# Nanobody design against a Strongyloidea SKP1 domain protein

The target was a SKP1 component dimerisation domain-containing protein from Strongyloidea, and the sequence used may be only one of its domains. The site was a mostly hydrophobic surface of helices and loops, with charged residues at its edges. Nothing here was measured: every structure and every effect on binding is a prediction.

Target sequence: MISDVEKKSPELGKRMRKVLEANCARLEGLSPAATEYSKKVIHFVTHVMCSLTLGKDLCFKEADELHEEFKKLSPEDQAALKKNNPDVEF

Starting nanobody (VHH): EVQLVESGGGVVQPGGSLRLSCAASGSISSAFALAWYRQAPGKQRELVALIFKNGLMDSADSVKGRFTISRVNAKDTVYLQMNSLRPEDTALYYCYMLTRRNLPLTEYWGQGTLVTVSS

Computed backbone of the complex, before any changes:
């Protein structure tokens, strides 16, 4: 998905990769369950950005699944995710 | 429920400028994406300009350098500054908001404001 954006807009694709890398770097210190969940959210958000940029349809089902998975995380993991990612709504 | 209301459309000569406004009935600060789309008669709706919550922006090649999207969260308002207008920019312009605040992801569309570029 980002590589397709880079073909259309090299500057935007490069910035998207930097955002993805920065978000992945902020996963340190999370439990294994919280880390796995965070990676899913980061990739989903990236996919939505690419889809909007490329004029592709959005997949709303995955958003619902991620929200249900968030509810199953421990309260401690939920709090850690919100603290580490204040700009993301789970 | 968020409502989006566009304004600022009108008739303008080629080379002119317009500023479109989109007033939201709710907070735009949590919006994942804000955008302007346009649809000319007999054509498919197309993305004009896009701004993400993280500050990333993009615009259609046909308007690059001429149109600028911006947002003022304190006013819950999105803008489209349109410069160097051409007849091919004539279209109905729609405000768009994508939010994840209330899952699932929810899209909101305005009613549109008409821009006519004609001598």
């Amino acid at each position: 998905m980002i590589s397709d954006v880079e073909k259309k807009s090299p500057e935007l694709g490069k910035r998207m990769r930097k955002v993805l890398e920065a978000n992945c770097a902020r996963l340190e210190g999370l439990s294994p369950a919280a880390t796995e969940y965070s990676k899913k959210v980061i990739h989903f958000v990236t996919h939505v950005m690419c889809s909007l940029t490329l004029g592709k349809d959005l997949c709303f089902k995955e958003a619902d699944e991620l929200h249900e998975e968030f509810k199953k995380l421990s309260p401690e993991d939920q709090a850690a995710l919100k603290k580490n990612n204040p700009d993301v709504e789970f | 429920e968020v409502q989006l209301v566009e304004s600022g459309g009108g008739v303008v000569q080629p080379g002119g400028s317009l500023r479109l406004s989109c007033a939201a009935s709710g907070s735009i600060s949590s919006a994942f994406a804000l955008a302007w789309y346009r649809q000319a008669p007999g054509k498919q709706r197309e993305l004009v300009a896009l701004i993400f919550k993280n500050g990333l922006m993009d615009s259609a090649d046909s308007v690059k350098g001429r149109f600028t999207i911006s947002r003022v969260n304190a006013k819950d308002t999105v803008y489209l500054q349109m410069n160097s207008l051409r007849p091919e920019d004539t279209a109905l312009y729609y405000c768009y908001m994508l939010t994840r605040r209330n899952l699932p992801l929810t899209e909101y569309w305005g009613q549109g404001t008409l821009v006519t570029v004609s001598s």

Residues are numbered sequentially along each chain, without an antibody scheme. All mutations were in the binder, and each variant was built on and compared with the current lead, initially the starting nanobody.

Variant 1. D58F in CDR2 made the nanobody less likely to bind, by the model. The aspartate had rested against target L12, and the phenylalanine kept that contact while reaching K8 and T53. The extra contact brought no benefit, perhaps because a small acid suits the neighborhood of a lysine better than a ring does.

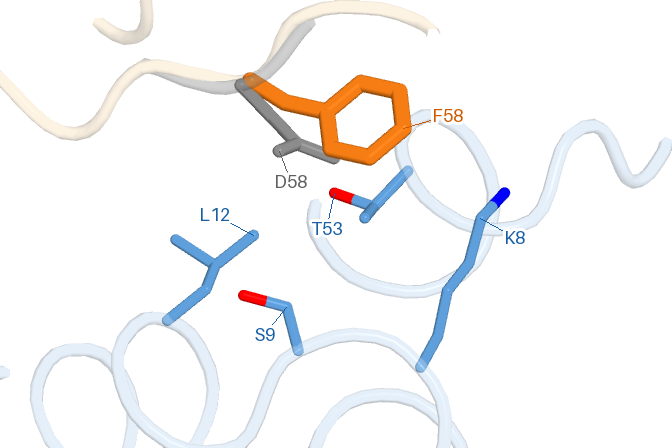
D58F beside target K8, L12 and T53, with the old side chain gray, the new one orange and target residues blue. Dashes in these pictures mark polar contacts in a single prediction; a bond that most other predictions lack is treated as absent in the text.

Variant 2. With F52I in CDR2, predicted binding became far less likely. The phenylalanine had lain against target M49 and L52, whereas the variant could not be placed reliably. Isoleucine is also hydrophobic, so the ring's shape and reach probably mattered.

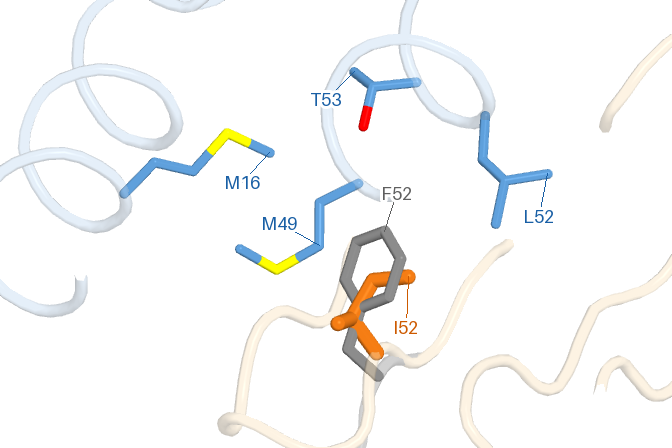
F52I overlaid on the earlier pose, near target M49 and L52.

Variant 3. R101G in CDR3 sharply lowered the modelled chance of binding. The arginine had formed a salt bridge with target E89, and no dependable pose emerged without it. Glycine offers E89 no side chain and may also have loosened the loop.

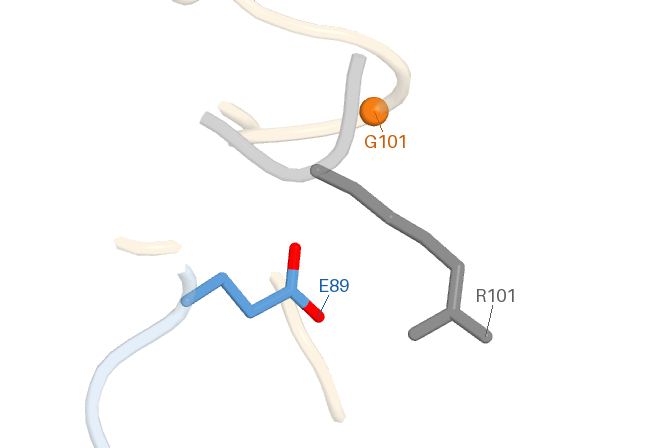
R101G superimposed on the earlier pose, beside target E89.

Variant 4. L98M and R100E, both in CDR3, gave a design the model rated less likely to bind. The pose shifted, and position 98 traded target L58 for V48, L52 and F60. R100 had hydrogen-bonded to the backbone of target E89, while the glutamate only grazed D87, V88 and E89. Repulsion between acids was a plausible cause, though neither mutation was tried alone.

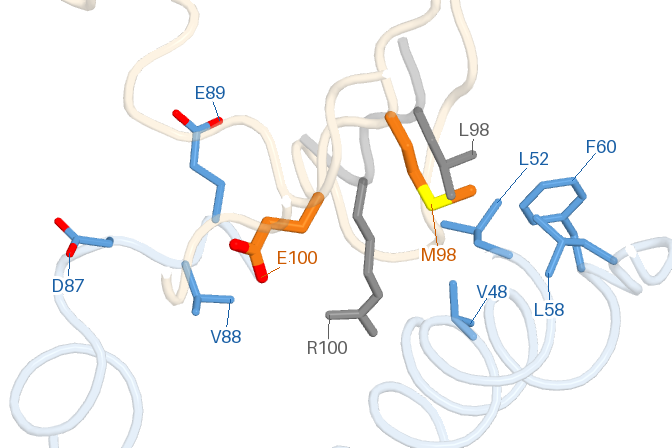
L98M and R100E with target V48, L52, L58, F60 and D87 to E89.

Variant 5. N54I in CDR2 and L103A in CDR3 left the nanobody much less likely to bind, by the model. No convincing complex was found. N54 had only brushed target V19 and M49, whereas L103 had packed against H67, making the shortened leucine the likelier cause.

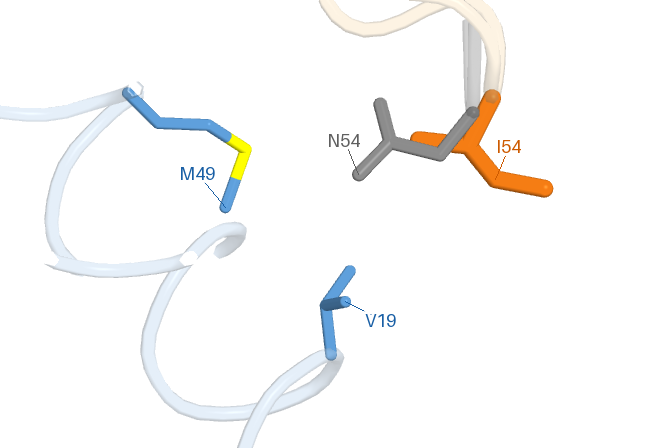
N54I laid onto the earlier pose, near target V19 and M49.

Variant 6. Y96Q, at the base of CDR3, made binding far less likely in the prediction. The tyrosine had pressed against target L52, and the variant's position was uncertain. A flexible, polar glutamine was probably a poor substitute for a ring against that leucine.

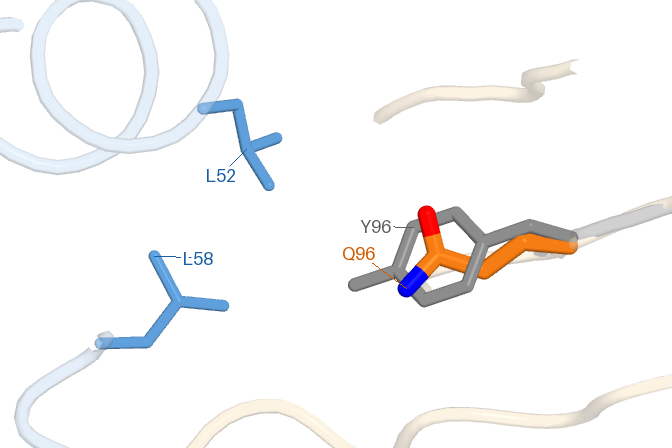
Y96Q overlaid on the earlier pose, with target L52 and L58.

Variant 7. After R101S and L105D in CDR3, the model judged binding much less likely and settled on no pose. R101 had paired with target E89, and L105 had sat against F44, F60 and A63. Either losing the salt bridge or putting a charge in that nonpolar pocket could have been responsible.

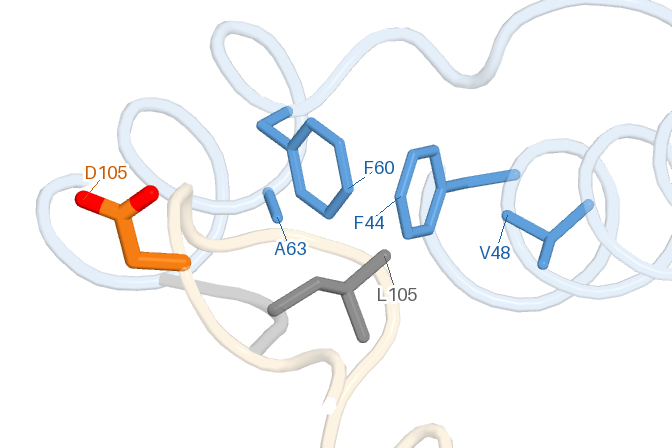
L105D placed on the earlier pose, among target F44, V48, F60 and A63.

Variant 8. S30P in CDR1 with L105R in CDR3 produced a design far less likely to bind, by the model. It had no trustworthy pose. S30 had made no lasting target contact, so a second charge failing in the L105 pocket was the simpler reading, although proline might have distorted CDR1.

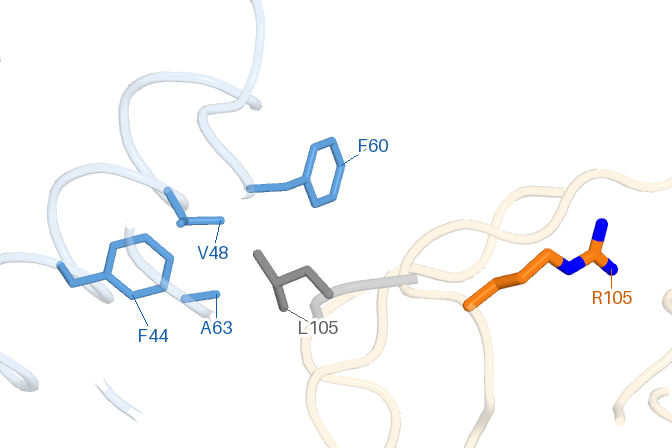
L105R superimposed on the earlier pose, among target F44, V48, F60 and A63.

Variant 9. P104R in CDR3 made the nanobody more likely to bind, by the model. The proline had scarcely met target D64, but the arginine formed a salt bridge with it, and binder E107 gained contact with target L58. Pairing opposite charges beside the hydrophobic pocket probably helped, as might freeing the backbone from proline. This variant became the current lead.

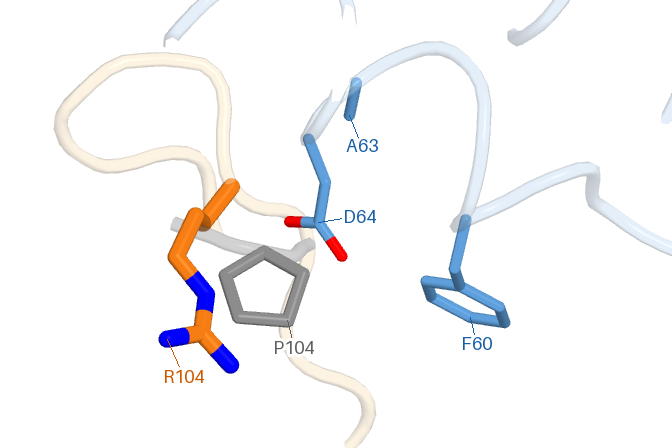
P104R with target F60, A63 and D64.

Variant 10. F32L in CDR1 and L98F in CDR3 lowered the predicted likelihood of binding. F32 had covered target V45, V48 and M49, but leucine kept only V45. The new F98 left target L58 for V45, V48, M49 and F60, and the pose moved. Despite gains elsewhere, including a salt bridge from binder R100 to target D87, binder F52, L56 and L103 lost target L52, M16 and L66, respectively. Moving the ring between loops seemed to unsettle the surrounding packing.

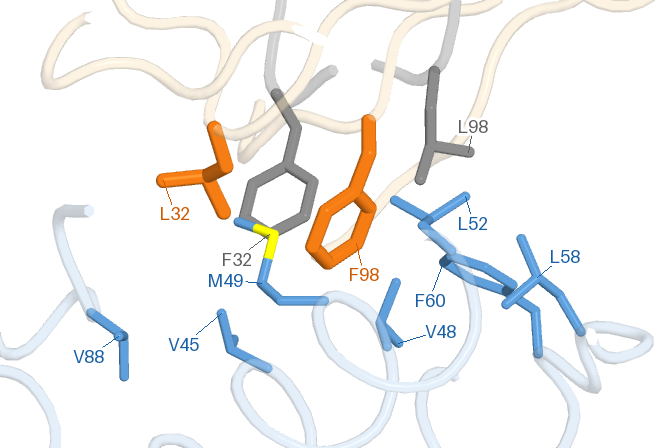
F32L and L98F with target V45, V48, M49, L58 and F60.

Variant 11. With F32Y in CDR1 and E107K in CDR3, the design was far less likely to bind, by the model. It could not be positioned with confidence. F32 had packed against target V45, V48 and M49, and E107 against L58 and F60. The added hydroxyl, the reversed charge or both may have disturbed these contacts.

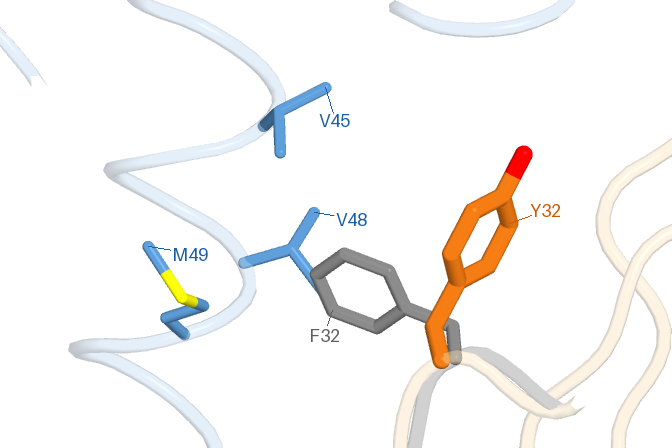
F32Y overlaid on the earlier pose, near target V45, V48 and M49.

Variant 12. F52Y and D58E in CDR2 made predicted binding less likely. The tyrosine kept target M49 and hydrogen-bonded to its backbone, but gave up M16 and L52. The glutamate retained target L12 while losing the salt bridge that D58 made with K8 in this lead. Binder F32 also lost target V48, though L103 gained F90. Both positions may have been sensitive to small increases in size, but their effects could not be separated.

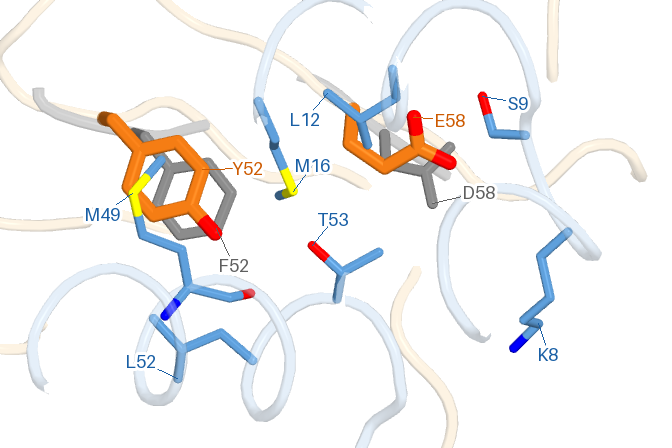
F52Y and D58E with target K8, L12, M16, M49 and L52.

Variant 13. F32Y alone left the nanobody less likely to bind, by the model. The tyrosine held no consistent contact where phenylalanine had covered target V45, V48 and M49, suggesting that this patch had no place for a hydroxyl. Binder L103 lost target L66, while R100 gained a hydrogen bond to the backbone of A63. The milder decline than in variant 11 implied that E107K had added to the damage there.

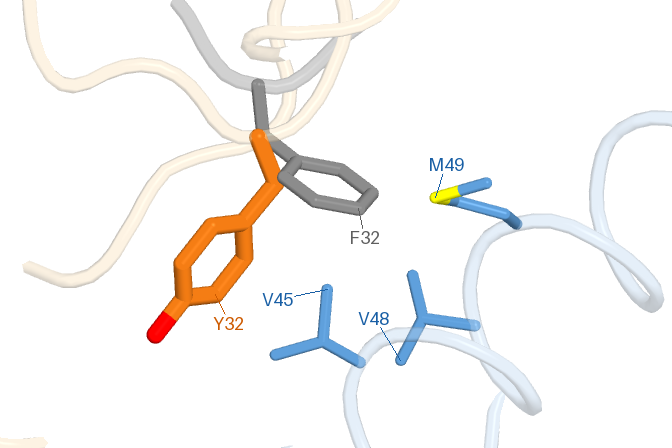
F32Y beside target V45, V48 and M49.

Variant 14. R101H in CDR3 left the modelled chance of binding about the same. In this lead the arginine made only glancing contact with target E89. Histidine hydrogen-bonded to it, and binder N102 gained target F90. A polar side chain able to reach E89 appeared sufficient, but the mutation was not kept.

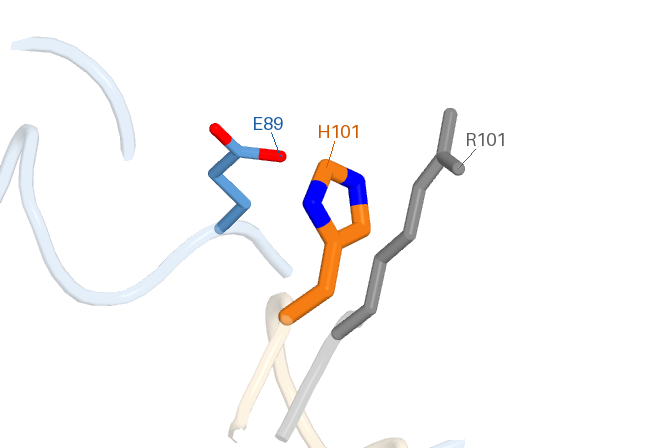
R101H beside target E89.

Variant 15. L56F in CDR2 and Y96S in CDR3 made binding much less likely, by the model. F56 added target V19 and M49 to the leucine's contacts with L12, R15 and M16, while S96 no longer held target L52. Binder F32 picked up L52, and D58 hydrogen-bonded to target S9. Given variant 6, losing the ring at 96 was the likelier cause, leaving the effect of L56F unknown.

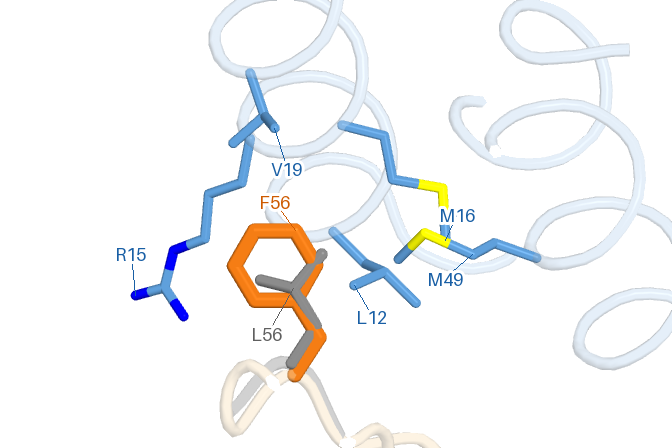
L56F with target L12, R15, M16, V19 and M49.

Variant 16. R100I and L105M in CDR3 yielded a design the model found more likely to bind. The methionine retained the leucine's contacts with target F44, V48 and F60 and extended to L58 and A63. Position 100 touched the target only lightly before and after. Binder N102 gained a backbone-to-backbone hydrogen bond with target E89 and contact with F90, and L103 reached V88. A flexible nonpolar chain may have filled the pocket better, but the credit belonged to the pair, which was carried into the current lead.

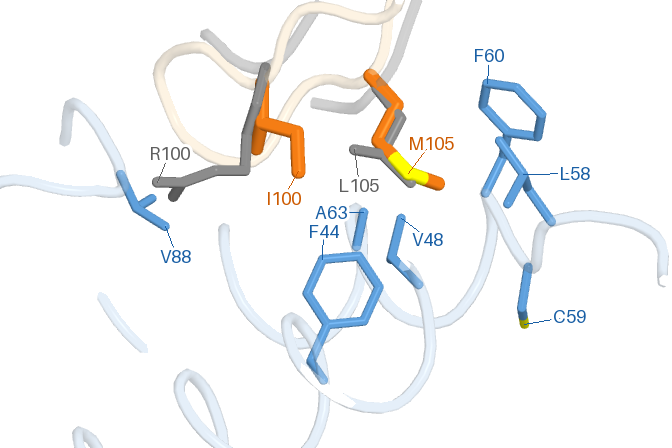
R100I and L105M with target F44, V48, L58, F60, A63 and V88.

Variant 17. With M57L in CDR2 and N102R in CDR3, the nanobody was about as likely to bind as before, by the model. Position 57 still only skimmed target L12. R102 kept the asparagine's backbone hydrogen bonds to target H67 and E89 and its contact with F90, suggesting that the main chain did much of the work there. Neither mutation was retained.

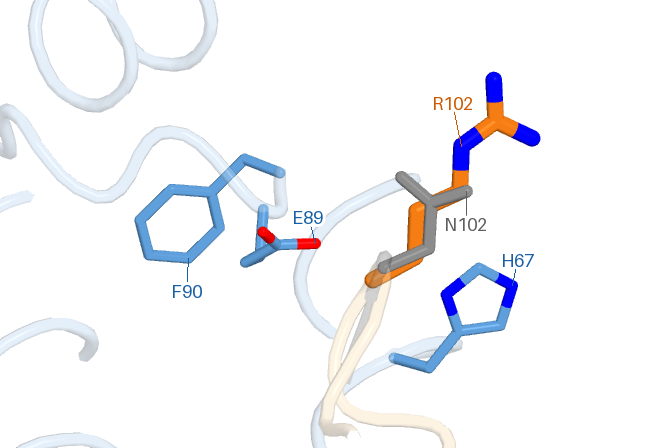
N102R with target H67, E89 and F90.

Variant 18. N54I alone in CDR2 made no appreciable difference to the predicted likelihood of binding, and was not adopted. Isoleucine packed against target V19 and M49, which asparagine had only brushed. Its tolerance here, albeit in a later lead, pointed further toward L103A as the problem in variant 5.

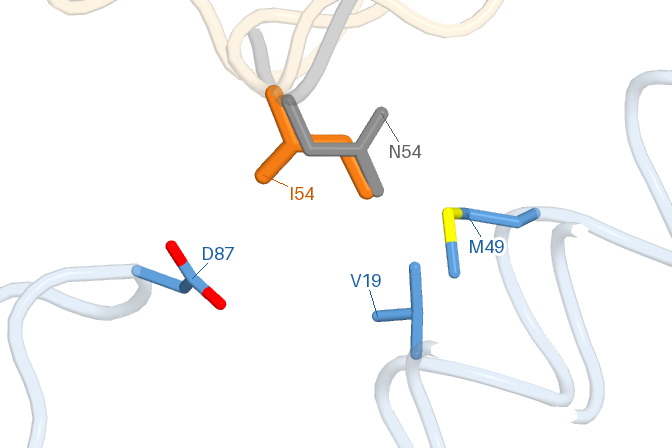
N54I with target V19, M49 and D87.

Variant 19. F52P in CDR2 gave a design less likely to bind, by the model. Proline kept target M49 but lost L52. Binder L50 also lost target L52, and L56 lost R15 and M16. New contacts from binder Y37, L47 and D58 to target L52, T53 and R15, respectively, did not compensate. The phenylalanine seemed to support the packing of its CDR2 neighbors.

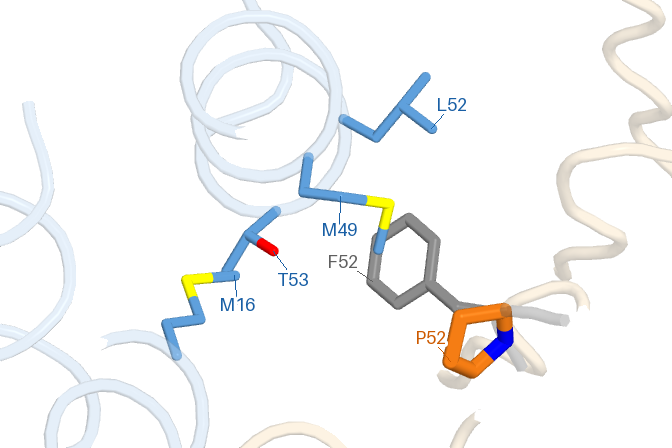
F52P with target M16, M49, L52 and T53.

The best design was variant 16, carrying R100I, P104R and L105M. By the model, it was far more likely to bind than the starting nanobody, and its interface was predicted with confidence.

Final sequence: EVQLVESGGGVVQPGGSLRLSCAASGSISSAFALAWYRQAPGKQRELVALIFKNGLMDSADSVKGRFTISRVNAKDTVYLQMNSLRPEDTALYYCYMLTIRNLRMTEYWGQGTLVTVSS

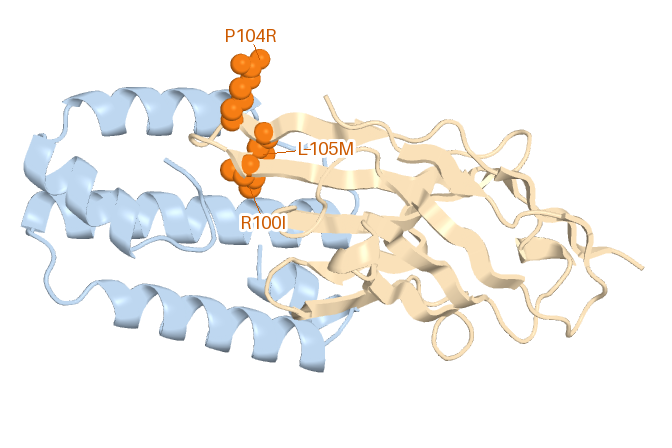
The final complex, with the target pale blue, the binder pale orange and side chains that differ from the start as orange spheres.

The predictions favored aromatic side chains against the target helix bearing V45, V48, M49 and L52: phenylalanine at binder 32 and 52, and tyrosine at 96. Binder L50, L56 and L98 extended this nonpolar surface. CDR3 did best with L103 against target V41, F44, L66, H67, V88 and F90, and M105 against F44, V48, L58, F60 and A63, with E107 alongside.

At the edges, the model favored aspartate at binder 58, arginine or histidine at 101 facing target E89, and the backbone hydrogen bonds of 102. It also favored arginine at 104, although the salt bridge to target D64 was not a clear feature of the final interface. Binder positions 54, 57 and 102 tolerated the changes tried in the last lead.

The predictions argued against replacing the rings at 32, 52 or 96, and against glycine at 101. On the weaker evidence of paired mutations, they also disfavored a charge at 105, a shorter side chain at 103, an acid at 100 and lysine at 107. Extra contacts alone were a poor guide to predicted binding, especially when existing hydrophobic packing was lost.